Client: The target is the acetolactate synthase small subunit from Spirochaeta lutea: MHKERALKSQSKHLVSVYVQDGPGVSIRIALVFARRGYNIESFVGSETNKPGFSLVNIVASGDQEVLHQIINQLNRLVNVLEAREIDPKQTLQRELVLFKVNVDAEQRPEAVMIAQAAGCEIIEVLPEYISLQCVGTSEKIDGVVRIFSDFGIRELMRTGKVFLSR

The starting nanobody, numbered sequentially like the target: EVQLVESGGGLVQAGESLRLSCAASGSTGELYYSGWYRQPPGKQREGVAAILSDGNSVYAESVKGRFAISKANAKNTVYLQMNSLRPEDTAVYYCKVINRYGAYWGQGTQVTVSS

A model of the two together, with the target as the first chain:
């Protein structure tokens, strides 16, 4: 998506949904947001340390009043044990990006220099590009991607935010 | 809308030191990247040193141990301390910064190291 995803007068919200695994749970969660016109920017789910239970981390944008309705609806879904908004200032948050950066032999030393400074892992070195991994906060990832955009990014995949309350 | 002004270049003897400064002004915001580059006579421009917003720095192999990059965030200024200069360090030195909106280059400052 190349346009701004935020709704007018809206902000990003972090939502944590603790669920008991079952068929169709993810679709039902996503529909609660979609039916109310919320834009989901990321939807990351994985099993927790307790088998059969998962945590779904959602970043979505929309109106605060509508969010309260969404949280209430999520808490009524079958298999949802708890849904709540997470304070971004009170989270442990990380994201991983994999990306390929256009570099030729002349540009490669600079790209490697920058990757080292940013704490990126160099995964592949090929004649036309290098492949990189970076792990950090979403803000760090944004900065790193912006830096390497100067070389040209061939392709990029971000995981989305993984977060836990402090 | 970011302007960069380099200063501190000049003529020095081999073994001496210079300190380059690059002052960023205008709508800078957070600088994700600040770096020094050089273009030796008749050669392509090459990276020398860089420092990121978190303070991590990196150096070209040819200058490690001799050059040190640093920054003063309150002044939006990046410095390059160049020690033990060699005739091979002769070049026009350029500052580059990257913020949310783009990459910006300075006009360059001449460094000449005589033997």
């Amino acid at each position: 998506m190349h346009k701004e995803r935020a709704l007018k007068s809206q902000s990003k919200h972090l939502v944590s949904v603790y669920v008991q695994d079952g068929p169709g749970v993810s679709i039902r969660i996503a529909l609660v947001f979609a039916r109310r016109g919320y834009n989901i920017e990321s939807f990351v789910g994985s099993e927790t340390n307790k088998p059969g239970f998962s945590l779904v981390n959602i970043v979505a944008s929309g109106d605060q009043e509508v969010l309260h309705q969404i949280i209430n609806q999520l808490n009524r879904l079958v298999n949802v044990l708890e849904a709540r908004e997470i304070d971004p200032k009170q989270t442990l948050q990380r994201e991983l990006v994999l990306f390929k950066v256009n570099v030729d032999a002349e540009q490669r030393p600079e790209a490697v220099m920058i990757a080292q400074a940013a704490g990126c892992e160099i995964i592949e070195v090929l004649p036309e590009y290098i492949s990189l991994q970076c792990v950090g906060t979403s803000e760090k990832i944004d900065g790193v991607v912006r830096i390497f955009s100067d070389f040209g990014i061939r392709e990029l995949m971000r995981t989305g935010k993984v977060f836990l309350s402090r | 809308e970011v302007q960069l002004v380099e200063s501190g270049g000049g003529l020095v003897q081999a073994g001496e030191s210079l300190r380059l400064s690059c002052a960023a002004s205008g709508s800078t915001g957070e600088l994700y990247y600040s770096g020094w580059y050089r273009q030796p006579p008749g050669k392509q421009r090459e990276g020398v040193a860089a420092i990121l917003s978190d303070g991590n720095s990196v150096y070209a192999e040819s200058v490690k141990g001799r050059f040190a990059i640093s920054k003063a965030n309150a002044k939006n200024t990046v410095y390059l301390q160049m020690n033990s200069l060699r005739p091979e360090d002769t070049a026009v030195y350029y500052c580059k910064v990257i913020n949310r909106y783009g990459a910006y280059w300075g006009q360059g400052t001449q460094v000449t190291v005589s033997s």

Consultant: Every structure and outcome here is a computed prediction, not a laboratory measurement.

Client: The first step is V58->I + I98->W. In the binder, V58 of CDR2 rests against target M113, Q116 and A117, and I98 of CDR3 against target R146 and I147. What happens?

Consultant: Predicted affinity decreases sharply, and no reliable binding arrangement emerges. Both side chains grow, so crowding is plausible, though neither mutation can be singled out. The starting sequence remains the working design.

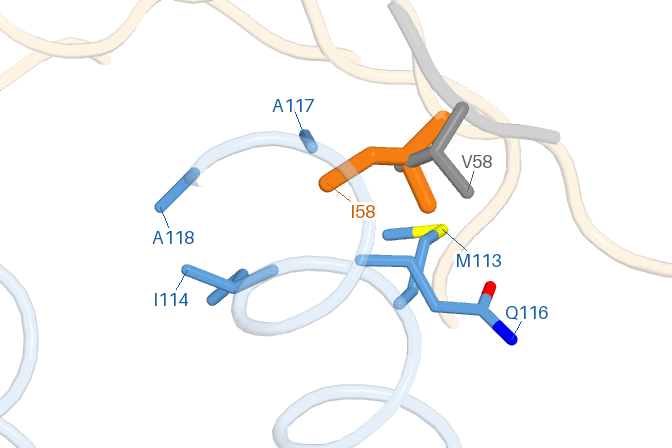
V58->I overlaid on the earlier pose near target M113, Q116 and A117, with the old side chain gray, the new one orange and target residues blue. Only one of the repeated predictions is pictured each time, with dashes for its possible hydrogen bonds; the discussion ignores those that don't recur across predictions.

Client: What about Y59->D? This CDR2 tyrosine only grazes target M113.

Consultant: It scores above the working design and is carried forward. D59 makes no consistent contact with the target, so the contacts don't explain the gain.

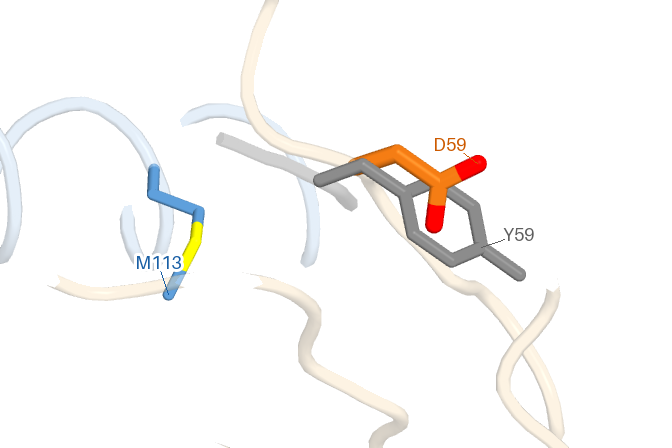
Y59->D beside target M113.

Client: Next is V58->M, where the valine now leans on target M113 and A117.

Consultant: This is expected to hurt badly, so valine stays. Methionine reaches target Q116 as well as M113 and A117, but touching more need not mean fitting better. Its longer side chain may keep CDR2 from settling against this helix.

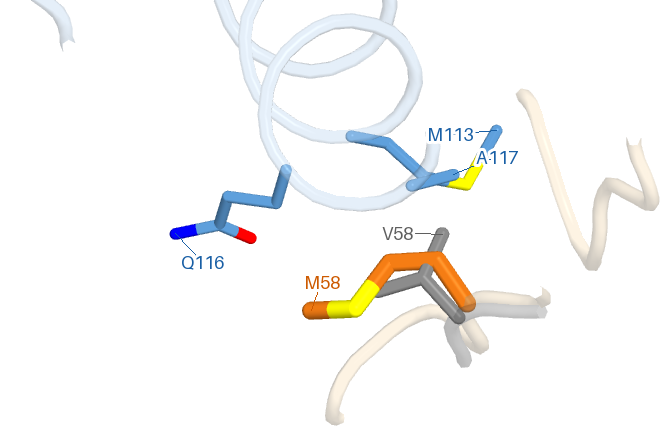
V58->M with target M113, Q116 and A117.

Client: And Y33->S, in CDR1? The tyrosine lies against target I114 and I147.

Consultant: The variant scores far below the working design and has no dependable pose. Serine keeps a hydroxyl but lacks the ring, which suggests that these two hydrophobic isoleucines need a broad surface to cover them.

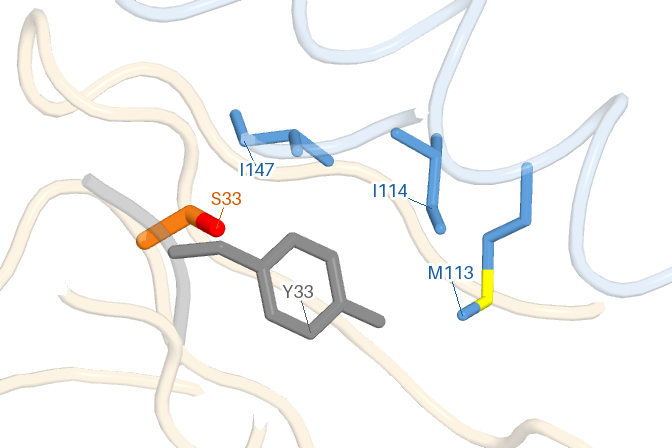
Y33->S overlaid on the earlier pose near target M113, I114 and I147.

Client: How does L52->I + I98->E fare? Binder L52, in CDR2, contacts target A117 and A118, while I98 meets target R146 and I147.

Consultant: Predicted affinity decreases steeply, and the binder's placement becomes uncertain. Glutamate could in principle pair with R146, but it would also put a charge beside nonpolar I147. Isoleucine branches nearer the backbone than leucine and may fit the alanines poorly. Either could be responsible.

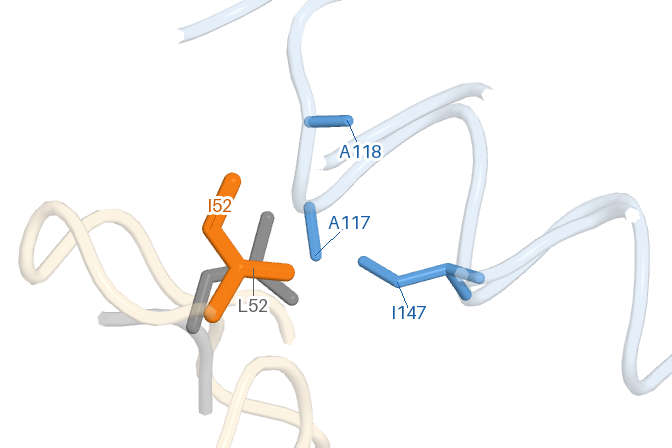
L52->I with target A117, A118 and I147.

Client: Take K96->T + Y101->W, both in CDR3. K96 forms a salt bridge with target E110, and Y101 brushes target R146.

Consultant: The pair is expected to hurt greatly, and it yields no convincing complex. Threonine has neither lysine's reach nor its charge, so losing the bridge is a possible cause, as is the tryptophan's bulk.

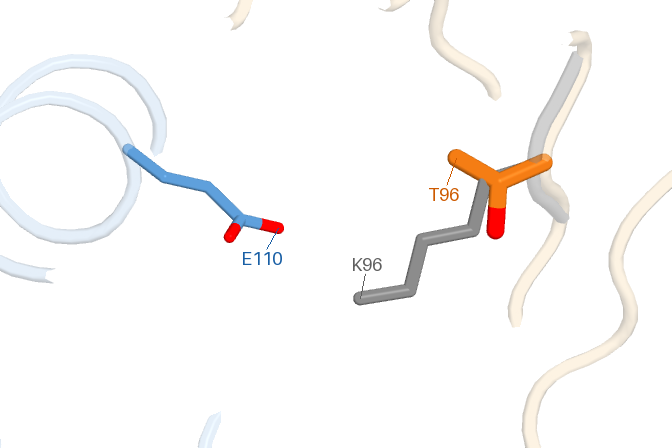
K96->T overlaid on the earlier pose near target E110.

Client: What of N56->G + V58->G, in CDR2? N56 lightly touches target A117, and V58 sits against target M113 and A117.

Consultant: Predicted affinity increases greatly, and this becomes the working design. The glycines hardly touch the target, but other binder residues gain contacts: A50 meets target M113, L52 reaches target I147, and D54 forms a salt bridge with target K140. Meanwhile, binder K96 loses its bridge to E110, and binder N99 and R100 lose their backbone hydrogen bonds to R146. Removing side chains probably lets CDR2 settle closer, though the credit belongs to the pair.

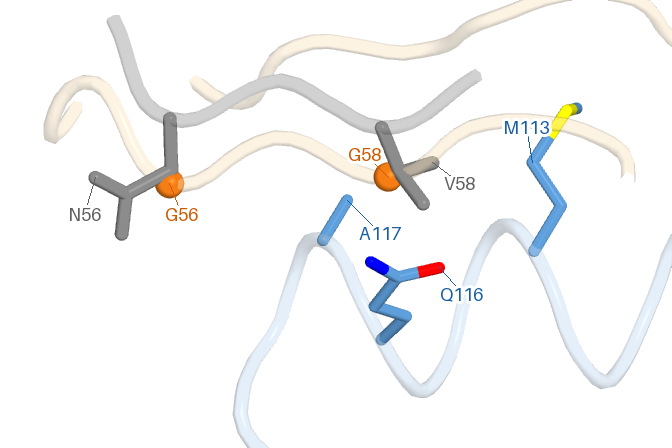
N56->G + V58->G with target M113, Q116 and A117.

Client: Now N99->R. This CDR3 asparagine has only a glancing contact with target R146.

Consultant: Predicted affinity is essentially unchanged, so N99 stays. Binder R99 and R100 both hydrogen-bond to R146 through their backbones. Such bonds need no particular side chain, and here they bring no evident gain.

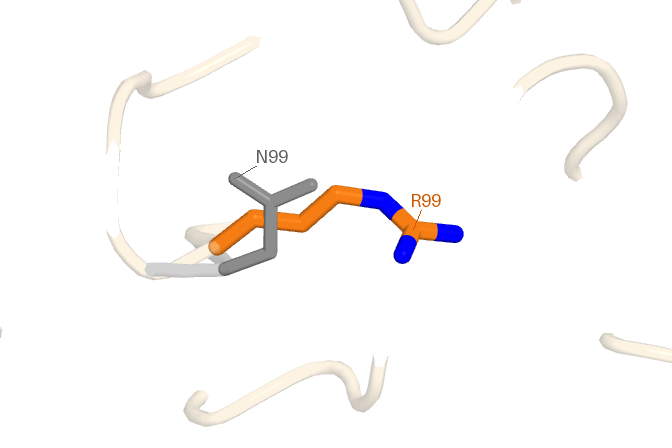
N99->R, with no target residue close enough to be drawn.

Client: How about D54->N + A103->E? D54 holds the salt bridge to target K140, and A103, in CDR3, skims target R146 and D150.

Consultant: That scores far below the working design. N54 has no lasting target contact, and E103 puts a negative charge near target D150, although binder K96 regains its bridge to E110. Lost attraction and added repulsion are both plausible causes, and this step cannot separate them.

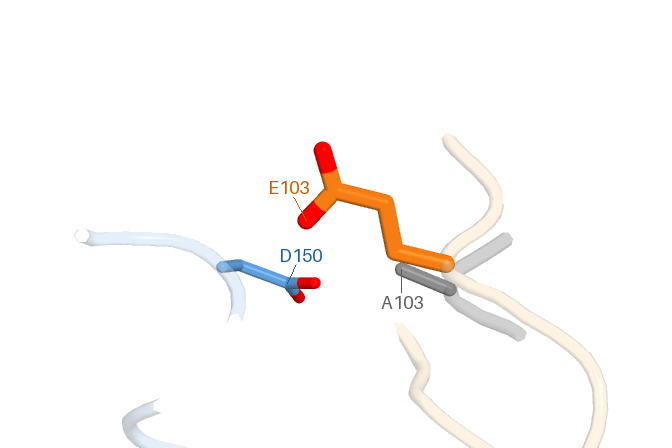
A103->E beside target D150.

Client: Then S57->T + I98->V. S57, in CDR2, grazes target Q116 and A117, and I98 still rests on target R146 and I147.

Consultant: It scores about level with the working design and is not kept. Both new residues preserve the old contacts, and binder R100 gains a backbone hydrogen bond to R146. Position 98 seems to tolerate a slightly smaller aliphatic side chain.

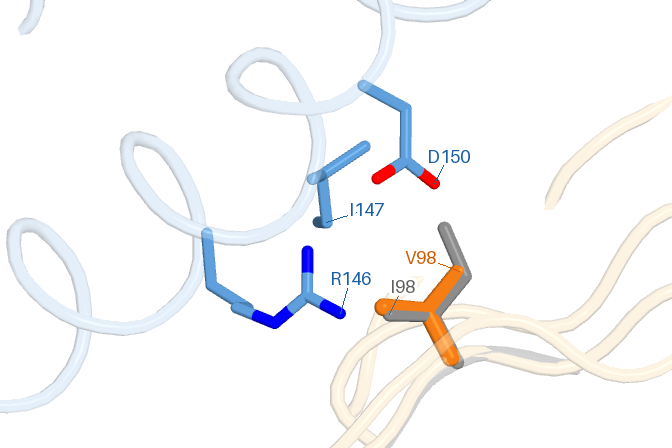
I98->V with target R146, I147 and D150.

Client: What does the reversal D59->Y do? In the working design, D59 now has a backbone hydrogen bond to target Q116.

Consultant: It is expected neither to help nor to hurt, so D59 remains. Tyrosine makes the same backbone bond. Aspartate's earlier advantage apparently depends on its surroundings, which now include the two glycines.

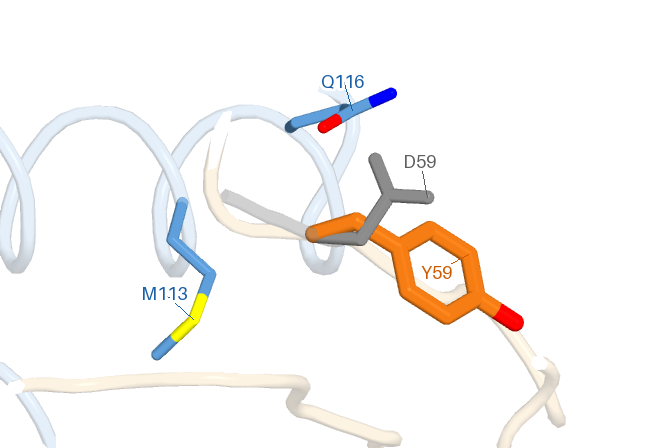
D59->Y with target M113 and Q116.

Client: Consider A50->Y + N99->E. A50, in CDR2, sits against target M113, and N99 just brushes target R146.

Consultant: Predicted affinity decreases markedly, with no trustworthy pose. A tyrosine ring may not fit where alanine's methyl group meets the helix, though the glutamate could also contribute.

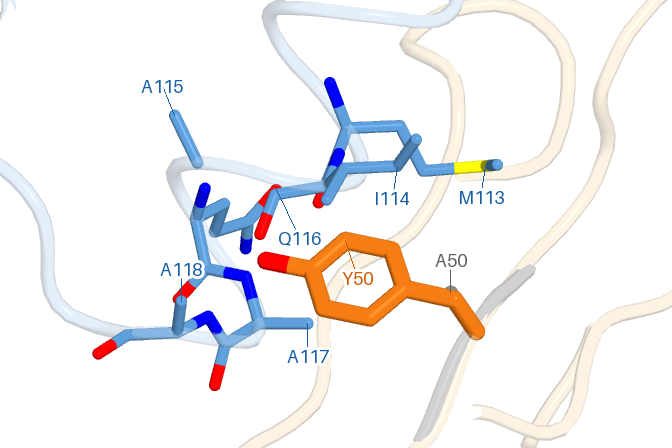
A50->Y overlaid on the earlier pose near target residues M113 through A118.

Client: And G56->S + A103->M? G56 makes slight contact with target A117, as A103 does with target R146 and D150.

Consultant: These are expected to hurt, and neither is kept. S56 hydrogen-bonds to the backbone of A117, and M103 lies against D150. Binder K96 recovers its bridge to E110 and N99 its backbone bond to R146, but A50 leaves target M113 and D59 loses its bond to target Q116. The added bulk may shift CDR2 out of its close fit.

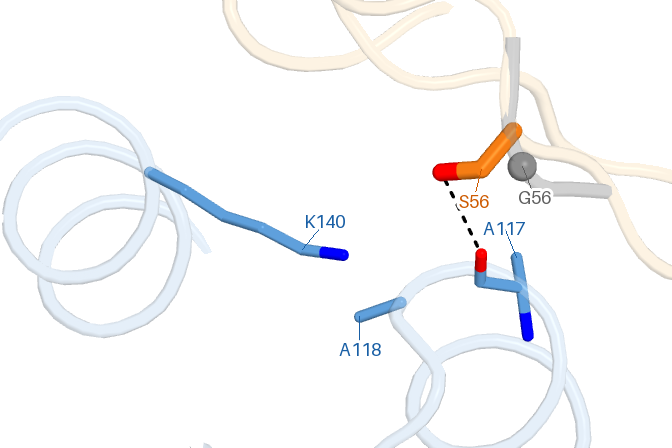
G56->S with target A117, A118 and K140.

Client: What about R100->L + G102->N? Both CDR3 residues only skim target R146.

Consultant: Predicted affinity holds about steady, and the working design stands. Binder L100 and N99 make backbone hydrogen bonds to R146, while N102 remains peripheral. The positive charge at 100 appears dispensable, at least in this pairing.

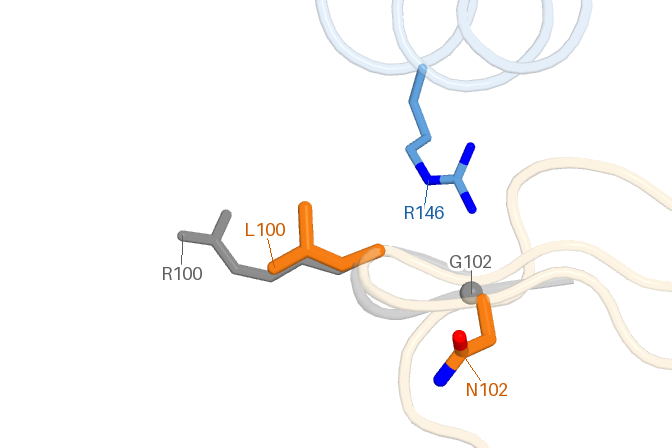
R100->L + G102->N beside target R146.

Client: How does S57->T + A103->T compare? S57 lightly touches target Q116 and A117, and A103 grazes target R146 and D150.

Consultant: It scores above the working design and replaces it. T57 stays in light contact, while T103 hydrogen-bonds to both R146 and D150. Binder K96 regains its bridge to E110, and binder N99 and G102 gain backbone bonds to R146. Threonine's hydroxyl can both accept and donate a hydrogen bond, which suits a neighboring arginine and aspartate. That makes T103 the likelier contributor, although no step isolates it.

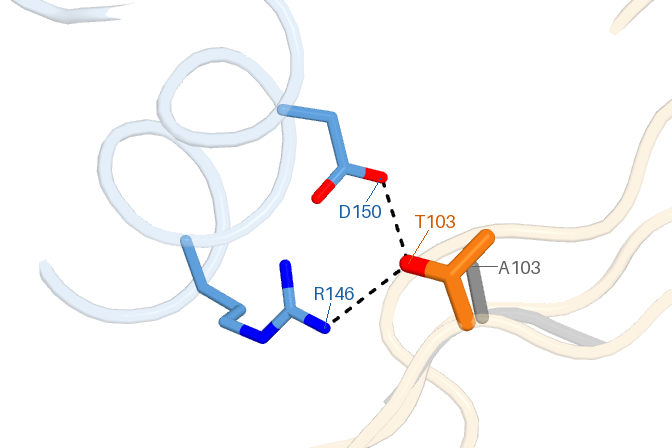
A103->T with target R146 and D150.

Client: Which design is best overall?

Consultant: The one carrying N56->G + S57->T + V58->G + Y59->D + A103->T. It scores far above the start, and its interface is predicted with confidence.

Its sequence: EVQLVESGGGLVQAGESLRLSCAASGSTGELYYSGWYRQPPGKQREGVAAILSDGGTGDAESVKGRFAISKANAKNTVYLQMNSLRPEDTAVYYCKVINRYGTYWGQGTQVTVSS

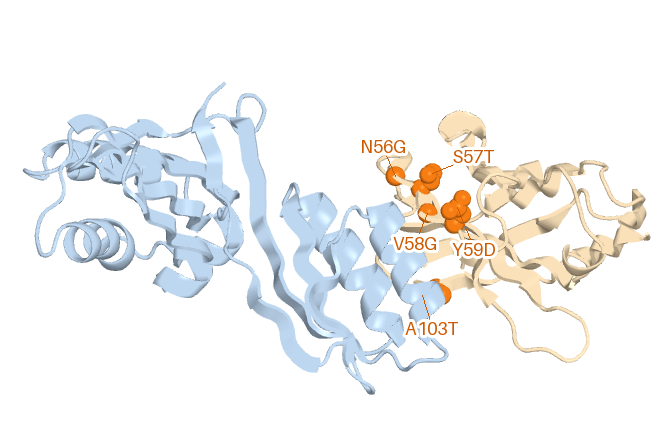
The whole final complex, with the target pale blue, the binder pale orange and side chains that differ from the start as orange spheres.

Client: So what does this target want from a binder?

Consultant: The predictions favor a close hydrophobic fit against its helices. Binder Y33 covers target I114 and I147, and appears to need its ring. Y32, never varied, lies on target G143, R146 and I147. Aliphatic side chains complete the patch: L52 on target A117, A118 and I147, and isoleucine or perhaps valine at 98 on target R146 and I147. Facing target M113 through A117, small binder residues are favored, with alanine at 50 and glycines together at 56 and 58.

Around that patch, they favor complementary polar groups: an acid at binder 54 for target K140, lysine at 96 and framework Y37 for target E110, and a small hydroxyl side chain at 103 for target R146 and D150. Binder positions 59, 99, 100 and 102 bond through the backbone and tolerate some substitution.

They disfavor methionine at 58 and serine at 33. With less certainty, because the mutations come in pairs, they also argue against bulk at 50, 98 or 103, an acid at 98 or 103, and removing the charge at 54 or 96.